Engineer: The target is a Cupin 2 conserved barrel domain-containing protein from Gammaproteobacteria: MTRQNRTINLCVTLLFCAPYSLAASSGQREVVLNNADVEVVRLTYPAGTESGMHTHTYDNRVVYFIKGGTLILIPEDSRKPSTKLLATDGQTLFLPATTHNVRNIGKMEVVILETELK

The starting nanobody, numbered sequentially along its chain, is: QVQLVESGGGLVQPGGSLRLSCAASGFLISTAVMGWYRQAPGKQRELVARFIDDDYTKYADSVKGRFTISGDNAKNTVYLQMNSLKPEDTAVYYCNANVATLNGGIDEYDYWGQGTQVTVSS

Predicted complex (target, then binder):
Amino acid sequence: MTRQNRTINLCVTLLFCAPYSLAASSGQREVVLNNADVEVVRLTYPAGTESGMHTHTYDNRVVYFIKGGTLILIPEDSRKPSTKLLATDGQTLFLPATTHNVRNIGKMEVVILETELK
Amino acid sequence: QVQLVESGGGLVQPGGSLRLSCAASGFLISTAVMGWYRQAPGKQRELVARFIDDDYTKYADSVKGRFTISGDNAKNTVYLQMNSLKPEDTAVYYCNANVATLNGGIDEYDYWGQGTQVTVSS
């Protein structure tokens, strides 16, 4: 959960003097295949980017790492710990539904093929 | 076998400083999410600070600017530097590790140290 205590809304003017040097930005999501049985997406996370809090509502999905790296899974419930994943190229995971934000905390781009099983 | 051994607690006057250490064995701290939690009498255990790596740390609002979490991979140890201590910081402090392994799924394990007492009193 993200606190709504951002001062970004006050930066509409050209008088914003403080440099904005660090920000989490979104990764990219591209639907590759979608039919009655599966939705397959390619997720691309440049270094330092994140998915945003989102829900995987289907019971199960297959996650394949085209390019591995270090991800942090941030649960919606801020009382629960974050999970550090050290994934390698070609690694495959079978994962249940969850709600989380995924952030690339490594130095290299992470690329995932994610297949939701309807 | 995973172990977390805390040290560095004690009695200190308000405004003082302490440095807690958590020596880990059985896993590398570089592969885990490390943290310090505390529990005061009659209260729920609460997160104090979380360490993922040098660039990704999180602090409870009540300790921001006073406490610093850090890790030393060579010593496999996480530290909590506690400055400007207040009576409200009195609690048992626990080291925590969340370790995940990938074996077709994500297997998560939470490990806890035994705790070290910090007492801030005049």

Analyst: Every structure and binding effect here is a computational prediction, not a measurement.

Engineer: What do the binder mutations Ala32Arg, Ile52Thr and Ala100Ser do?

Analyst: Predicted affinity is much lower. Ile52 in CDR2 originally rests against target Ile72 and Lys84, so a smaller, polar threonine may weaken that packing. With no reliable pose for the variant, the cause stays uncertain.

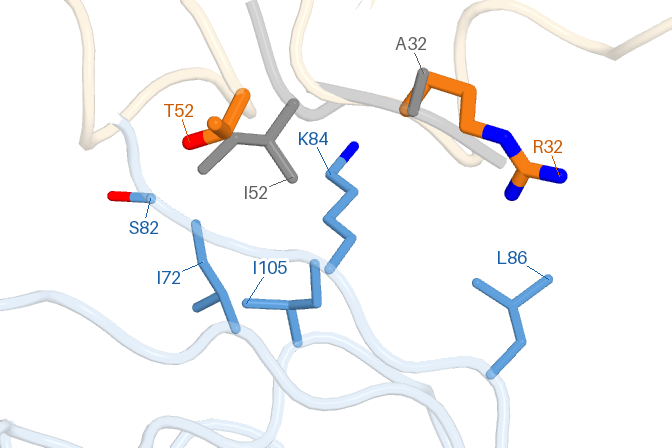
Ile52Thr and Ala32Arg near target Ile72 and Lys84, with old side chains gray, new ones orange and target residues blue. Dashes in these pictures mark polar contacts in a single prediction; some don't hold up in repeat predictions, and the text doesn't count them.

Engineer: What about Ala32Glu, Tyr56Leu and Glu108Thr?

Analyst: This is expected to be a much weaker binder. Leu56 keeps tyrosine's contact with target Arg103 but loses Ile105. In CDR3, the shorter Thr108 still touches target Thr83 but lacks glutamate's hydrogen bond. Either loss could contribute.

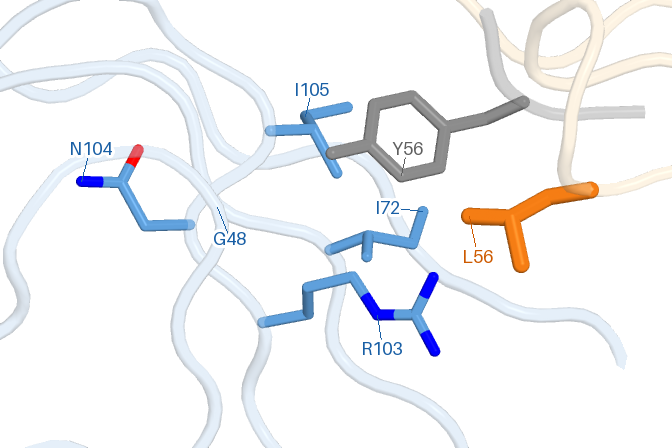
Tyr56Leu near target Arg103 and Ile105.

Engineer: And Asp53Ile, Gly104Trp and Gly105Leu?

Analyst: The design is predicted to bind far more weakly. Its placement is unreliable, but originally Gly104 forms a backbone hydrogen bond with target Phe94. Replacing two flexible glycines with bulky residues may disrupt that pairing.

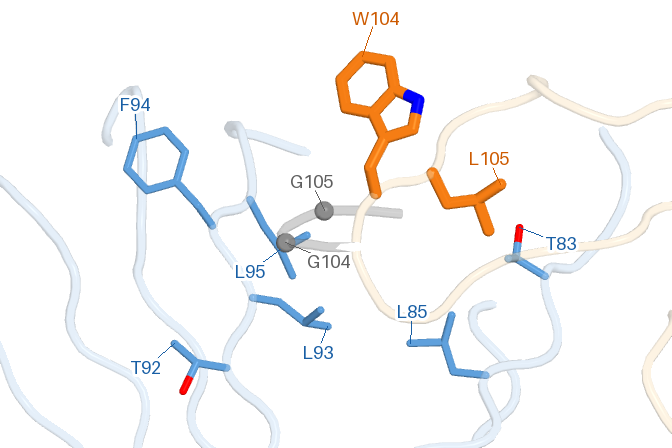
Gly104Trp and Gly105Leu, laid onto the earlier pose, near target Leu93, Phe94 and Leu95.

Engineer: How do Arg50Ile, Tyr56Phe and Leu102Tyr fare?

Analyst: Predicted affinity is lower. Tyr102 hydrogen-bonds to the target backbone at Lys84 and Leu86, but gives up leucine's packing against Ala87 and Gln91. Phe56 only grazes target Arg103, and Ile50 has no lasting contact.

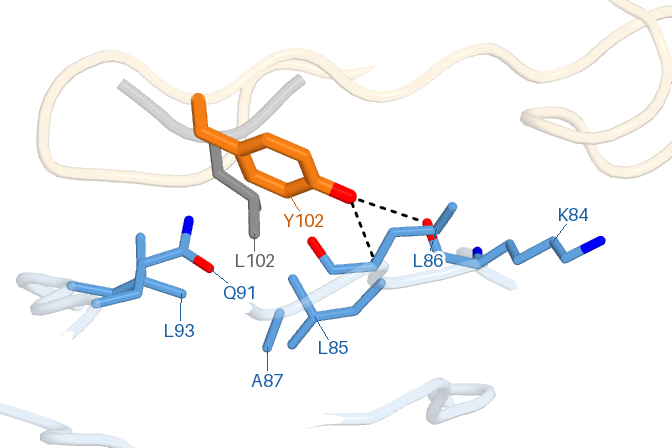
Leu102Tyr among target Lys84, Leu86, Ala87 and Leu93.

Engineer: What happens with Val33Ile, Ile52Thr and Gly105Asp?

Analyst: Binding is predicted to be much weaker, and no dependable pose emerges. Val33 originally lies against target Thr83 and Lys84, where extra bulk may not fit. Asp105 could also put charge near the hydrophobic target stretch from Leu93 to Leu95.

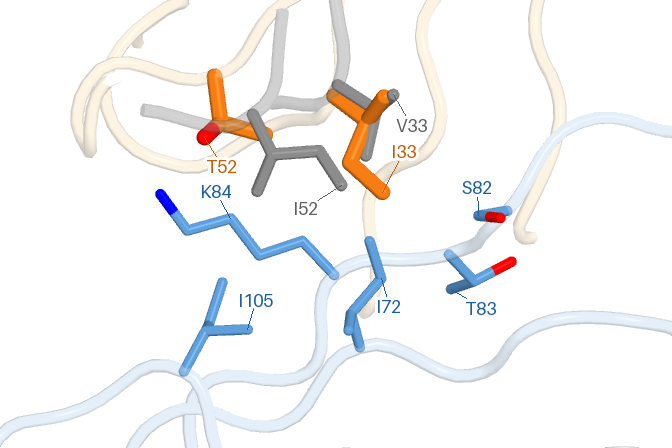
Val33Ile and Ile52Thr near target Ile72, Thr83 and Lys84.

Engineer: What about Leu28Thr, Thr31Asn and Asn98His?

Analyst: This design is predicted to bind more tightly and becomes the running best. His98 keeps asparagine's contact with target Pro81, and adds packing and a hydrogen bond to Thr83. That plausibly helps, though it isn't isolated. In CDR1, residue 31 still touches target Leu86 and residue 28 makes no regular contact.

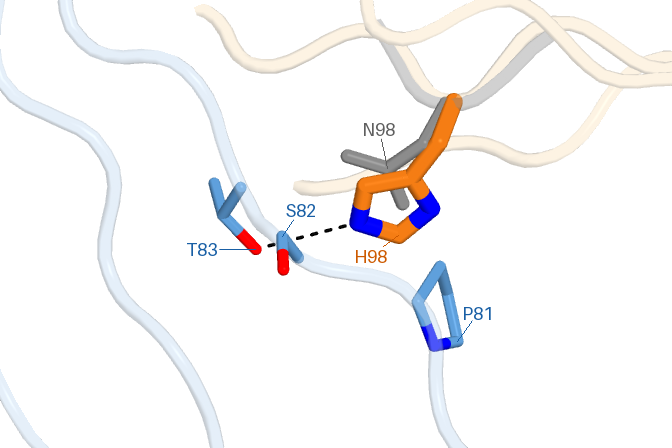
Asn98His beside target Pro81 and Thr83.

Engineer: Building on that, what do Ile52Met, Asp53Trp and Asp110Asn do?

Analyst: The result is expected to be a weaker binder. Met52 retains target Ile72 and adds Ser82. Trp53 settles against target Arg103 and Ile105 while Tyr56 loses both, suggesting that the two rings compete for one surface. Residue 110 stays clear of the target.

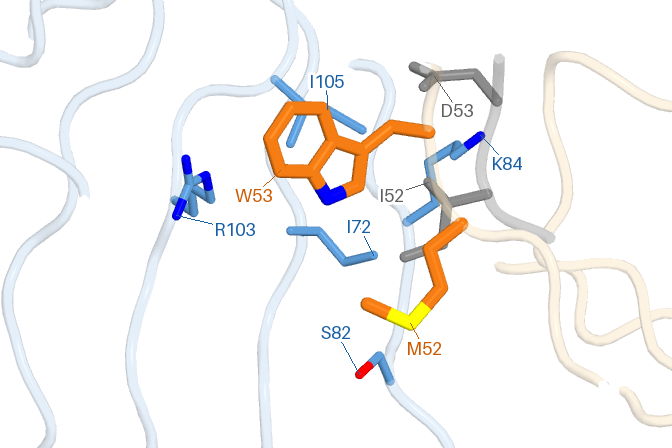
Ile52Met and Asp53Trp near target Ile72, Arg103 and Ile105.

Engineer: And Asn31Arg, Tyr56Ile and His98Trp?

Analyst: Predicted affinity is about the same, so the running best stands. Trp98 reproduces histidine's contacts with target Pro81 and Thr83, consistent with a hydrogen-bonding ring suiting this spot. Arg31 still meets target Leu86, while Ile56 keeps Ile105 but loses Arg103.

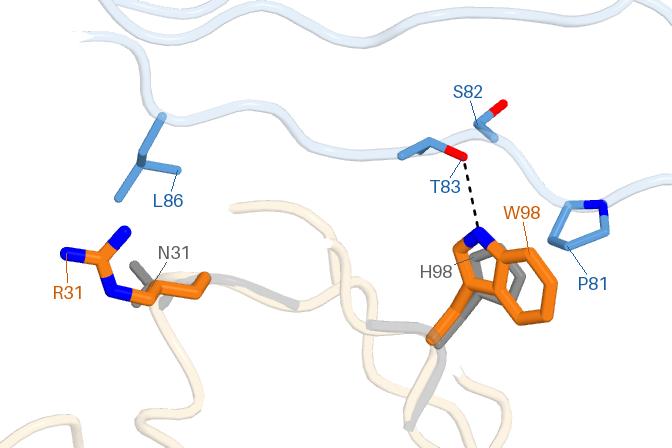
His98Trp and Asn31Arg near target Pro81, Thr83 and Leu86, with the old binder laid onto the new pose.

Engineer: How about Tyr56Glu, Ala100Trp and Leu102Met?

Analyst: Predicted affinity is far lower. Ala100 sits just off the target strand from Thr83 to Leu85, so tryptophan may crowd it, and Glu56 removes an aromatic packing surface. Both explanations are tentative without a trustworthy pose.

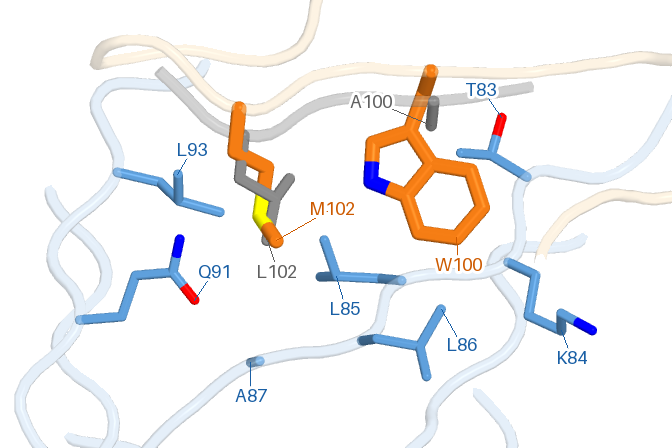
Leu102Met and Ala100Trp near target Thr83, Leu85 and Leu93.

Engineer: What comes of Ala32Trp, Leu102Asn and Ile106Arg?

Analyst: This is expected to be a far weaker binder, and its pose is unresolved. In the running best, Leu102 contacts target Leu93, and Ile106 contacts Leu85 and Leu95. Polar or charged replacements probably suit this leucine patch poorly.

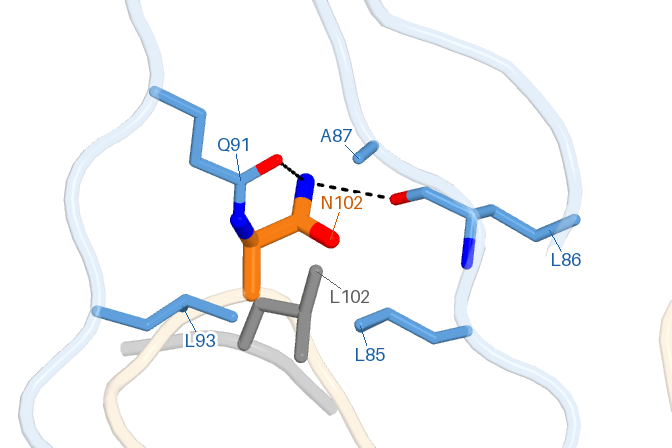
Leu102Asn near target Ala87, Gln91 and Leu93.

Engineer: What about Asp53Ser, Lys58Thr and Val99Ile?

Analyst: Predicted affinity is higher, making this the running best. Lys58 only brushes target Ser78, whereas Thr58 packs against Met1 and Arg3, perhaps because losing a positive charge lets that arginine approach. Arg50 gains a hydrogen bond to the target's Lys80 backbone, and Tyr56 trades target Ile105 for Ile74. Ser53 and Ile99 make no persistent contact, though indirect effects are possible.

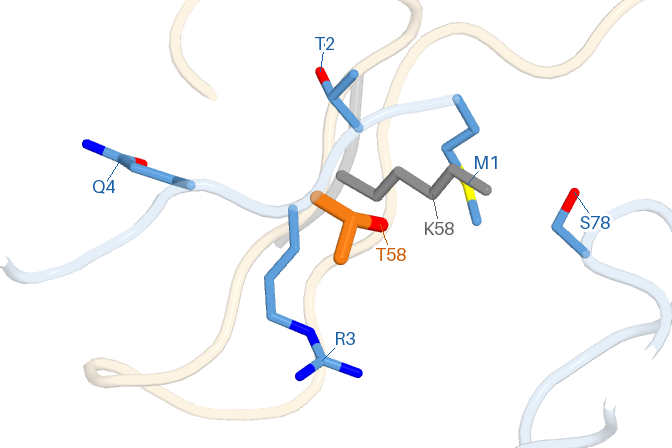
Lys58Thr near target Met1, Arg3 and Ser78.

Engineer: From there, what do Ala32Glu, Tyr56Arg and Thr58Ala do?

Analyst: The design is predicted to bind more weakly. Tyr56 hydrogen-bonds to target Arg3 and touches Ile72, Ile74 and Arg103; Arg56 loses that network and sits near Arg103's like charge. Ala58 lets go of the target's N-terminus, and Glu32 lacks alanine's backbone hydrogen bond to target Lys84.

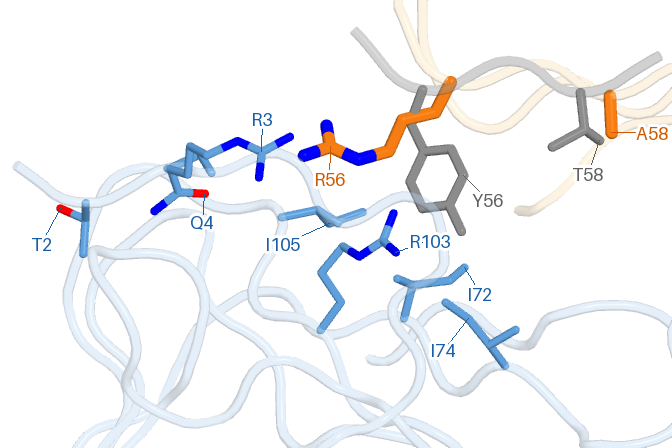
Tyr56Arg and Thr58Ala near target Arg3, Ile74 and Arg103.

Engineer: And Thr57Pro, Thr58Asp and Leu102Arg?

Analyst: Predicted affinity is much lower. Proline has no backbone NH, which may explain why residue 57 stops pairing with target Gln4. Asp58 also loses target Met1 and Arg3. Arg102 adds hydrogen bonds to target Gln91 and the Leu86 backbone, but brings charge beside leucines.

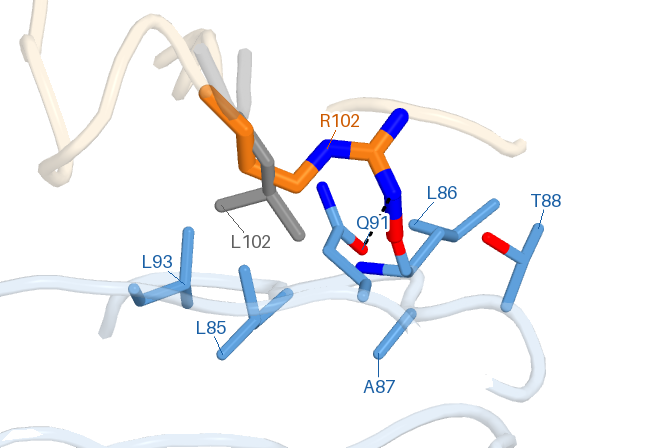
Leu102Arg near target Leu85, Leu86, Gln91 and Leu93.

Engineer: How do Ala32Val, Asp55Ala and Leu102Tyr compare?

Analyst: They are expected to give a much weaker binder. Ala55 loses aspartate's salt bridge with target Arg6, and Tyr102 again swaps packing on target Ala87 and Gln91 for hydrogen bonds to the backbone. Val32 keeps its bond to target Lys84, so the other two mutations are likelier causes.

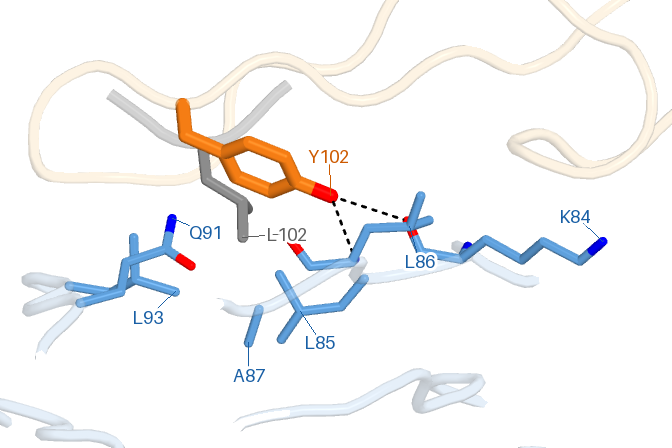
Leu102Tyr beside target Lys84, Leu85, Leu86 and Leu93.

Engineer: What about Arg50Tyr, Tyr56Leu and Thr58Ile?

Analyst: Predicted affinity is essentially unchanged, and the running best stays. Tyr50 rests on target Pro81 in place of arginine's bond to Lys80. Leu56 retains only target Arg103, and Ile58 loses Met1 and Arg3. The contacts don't explain why these losses cost so little.

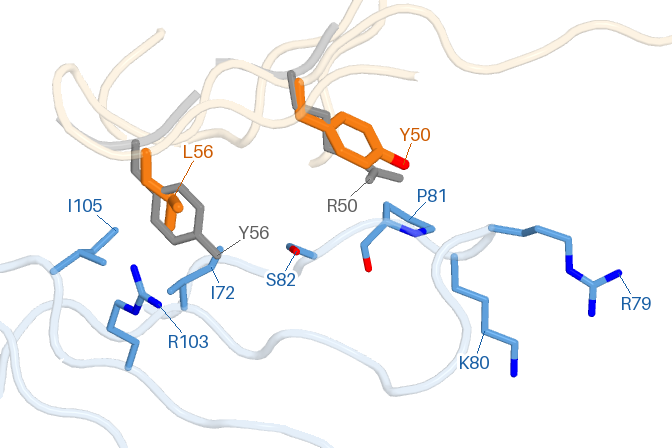
Arg50Tyr and Tyr56Leu near target Lys80, Pro81 and Arg103.

Engineer: And Arg50Asp, Ile52Tyr and Glu108Asn?

Analyst: This design is predicted to bind more weakly. Asp50 loses the bond to target Lys80, and Asn108 keeps its hydrogen bond to target Thr83 but not the packing. Tyr52 adds a hydrogen bond to target Ser82, yet the pose shifts, possibly to accommodate its ring, and Tyr56 loses target Ile74.

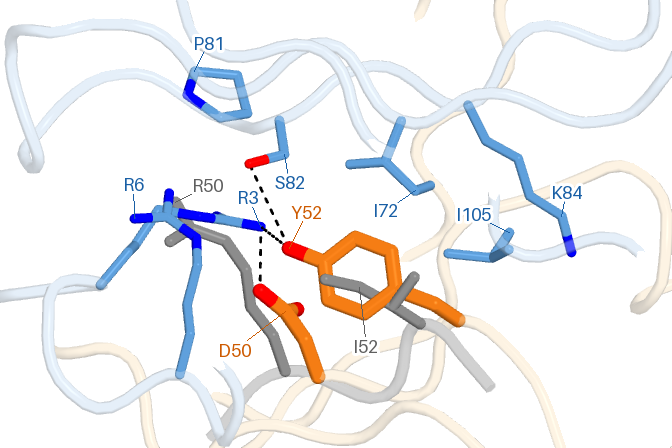
Ile52Tyr and Arg50Asp near target Ile72, Ser82 and Lys84.

Engineer: Which design is best overall?

Analyst: The one combining Leu28Thr, Thr31Asn, Asp53Ser, Lys58Thr, Asn98His and Val99Ile. It is predicted to bind far more tightly than the start, with a confidently modelled interface. Its sequence is: QVQLVESGGGLVQPGGSLRLSCAASGFTISNAVMGWYRQAPGKQRELVARFISDDYTTYADSVKGRFTISGDNAKNTVYLQMNSLKPEDTAVYYCNAHIATLNGGIDEYDYWGQGTQVTVSS

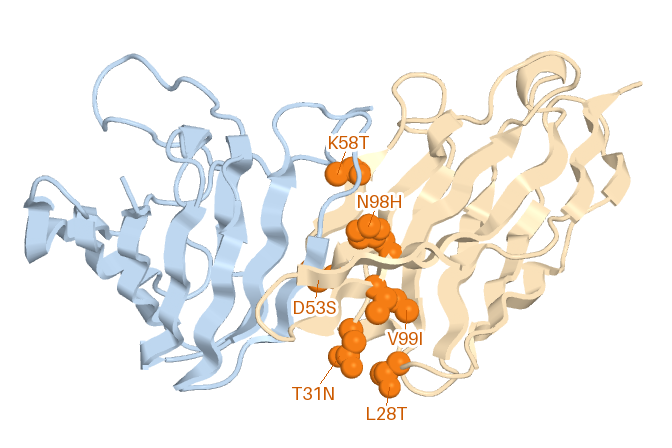
The whole final complex, with the target pale blue, the binder pale orange and side chains differing from the start as orange spheres.

Engineer: What does this target want from a binder?

Analyst: The predictions favor backbone hydrogen bonds from binder residues 30, 32 and 52 to target Lys84, from Gly104 to Phe94, and from Thr57 and Tyr59 to the target's N-terminus. Around these, they favor aliphatic Ile52 against target Ile72, with Leu102 and Ile106 covering the target's leucine patch.

At target Thr83, they favor a hydrogen-bonding ring at binder position 98, plus Glu108. Asp55 complements target Arg6, while uncharged Tyr56 and Thr58 meet Arg3, although those two show some tolerance for aliphatic replacements.

The predictions disfavor designs with bulk at binder positions 32, 100, 104 or 105, charge at 56, 102 or 106, or proline at 57, and extra hydrogen bonds do not reliably offset lost packing. Because the mutations come in groups, each of these preferences is an inference.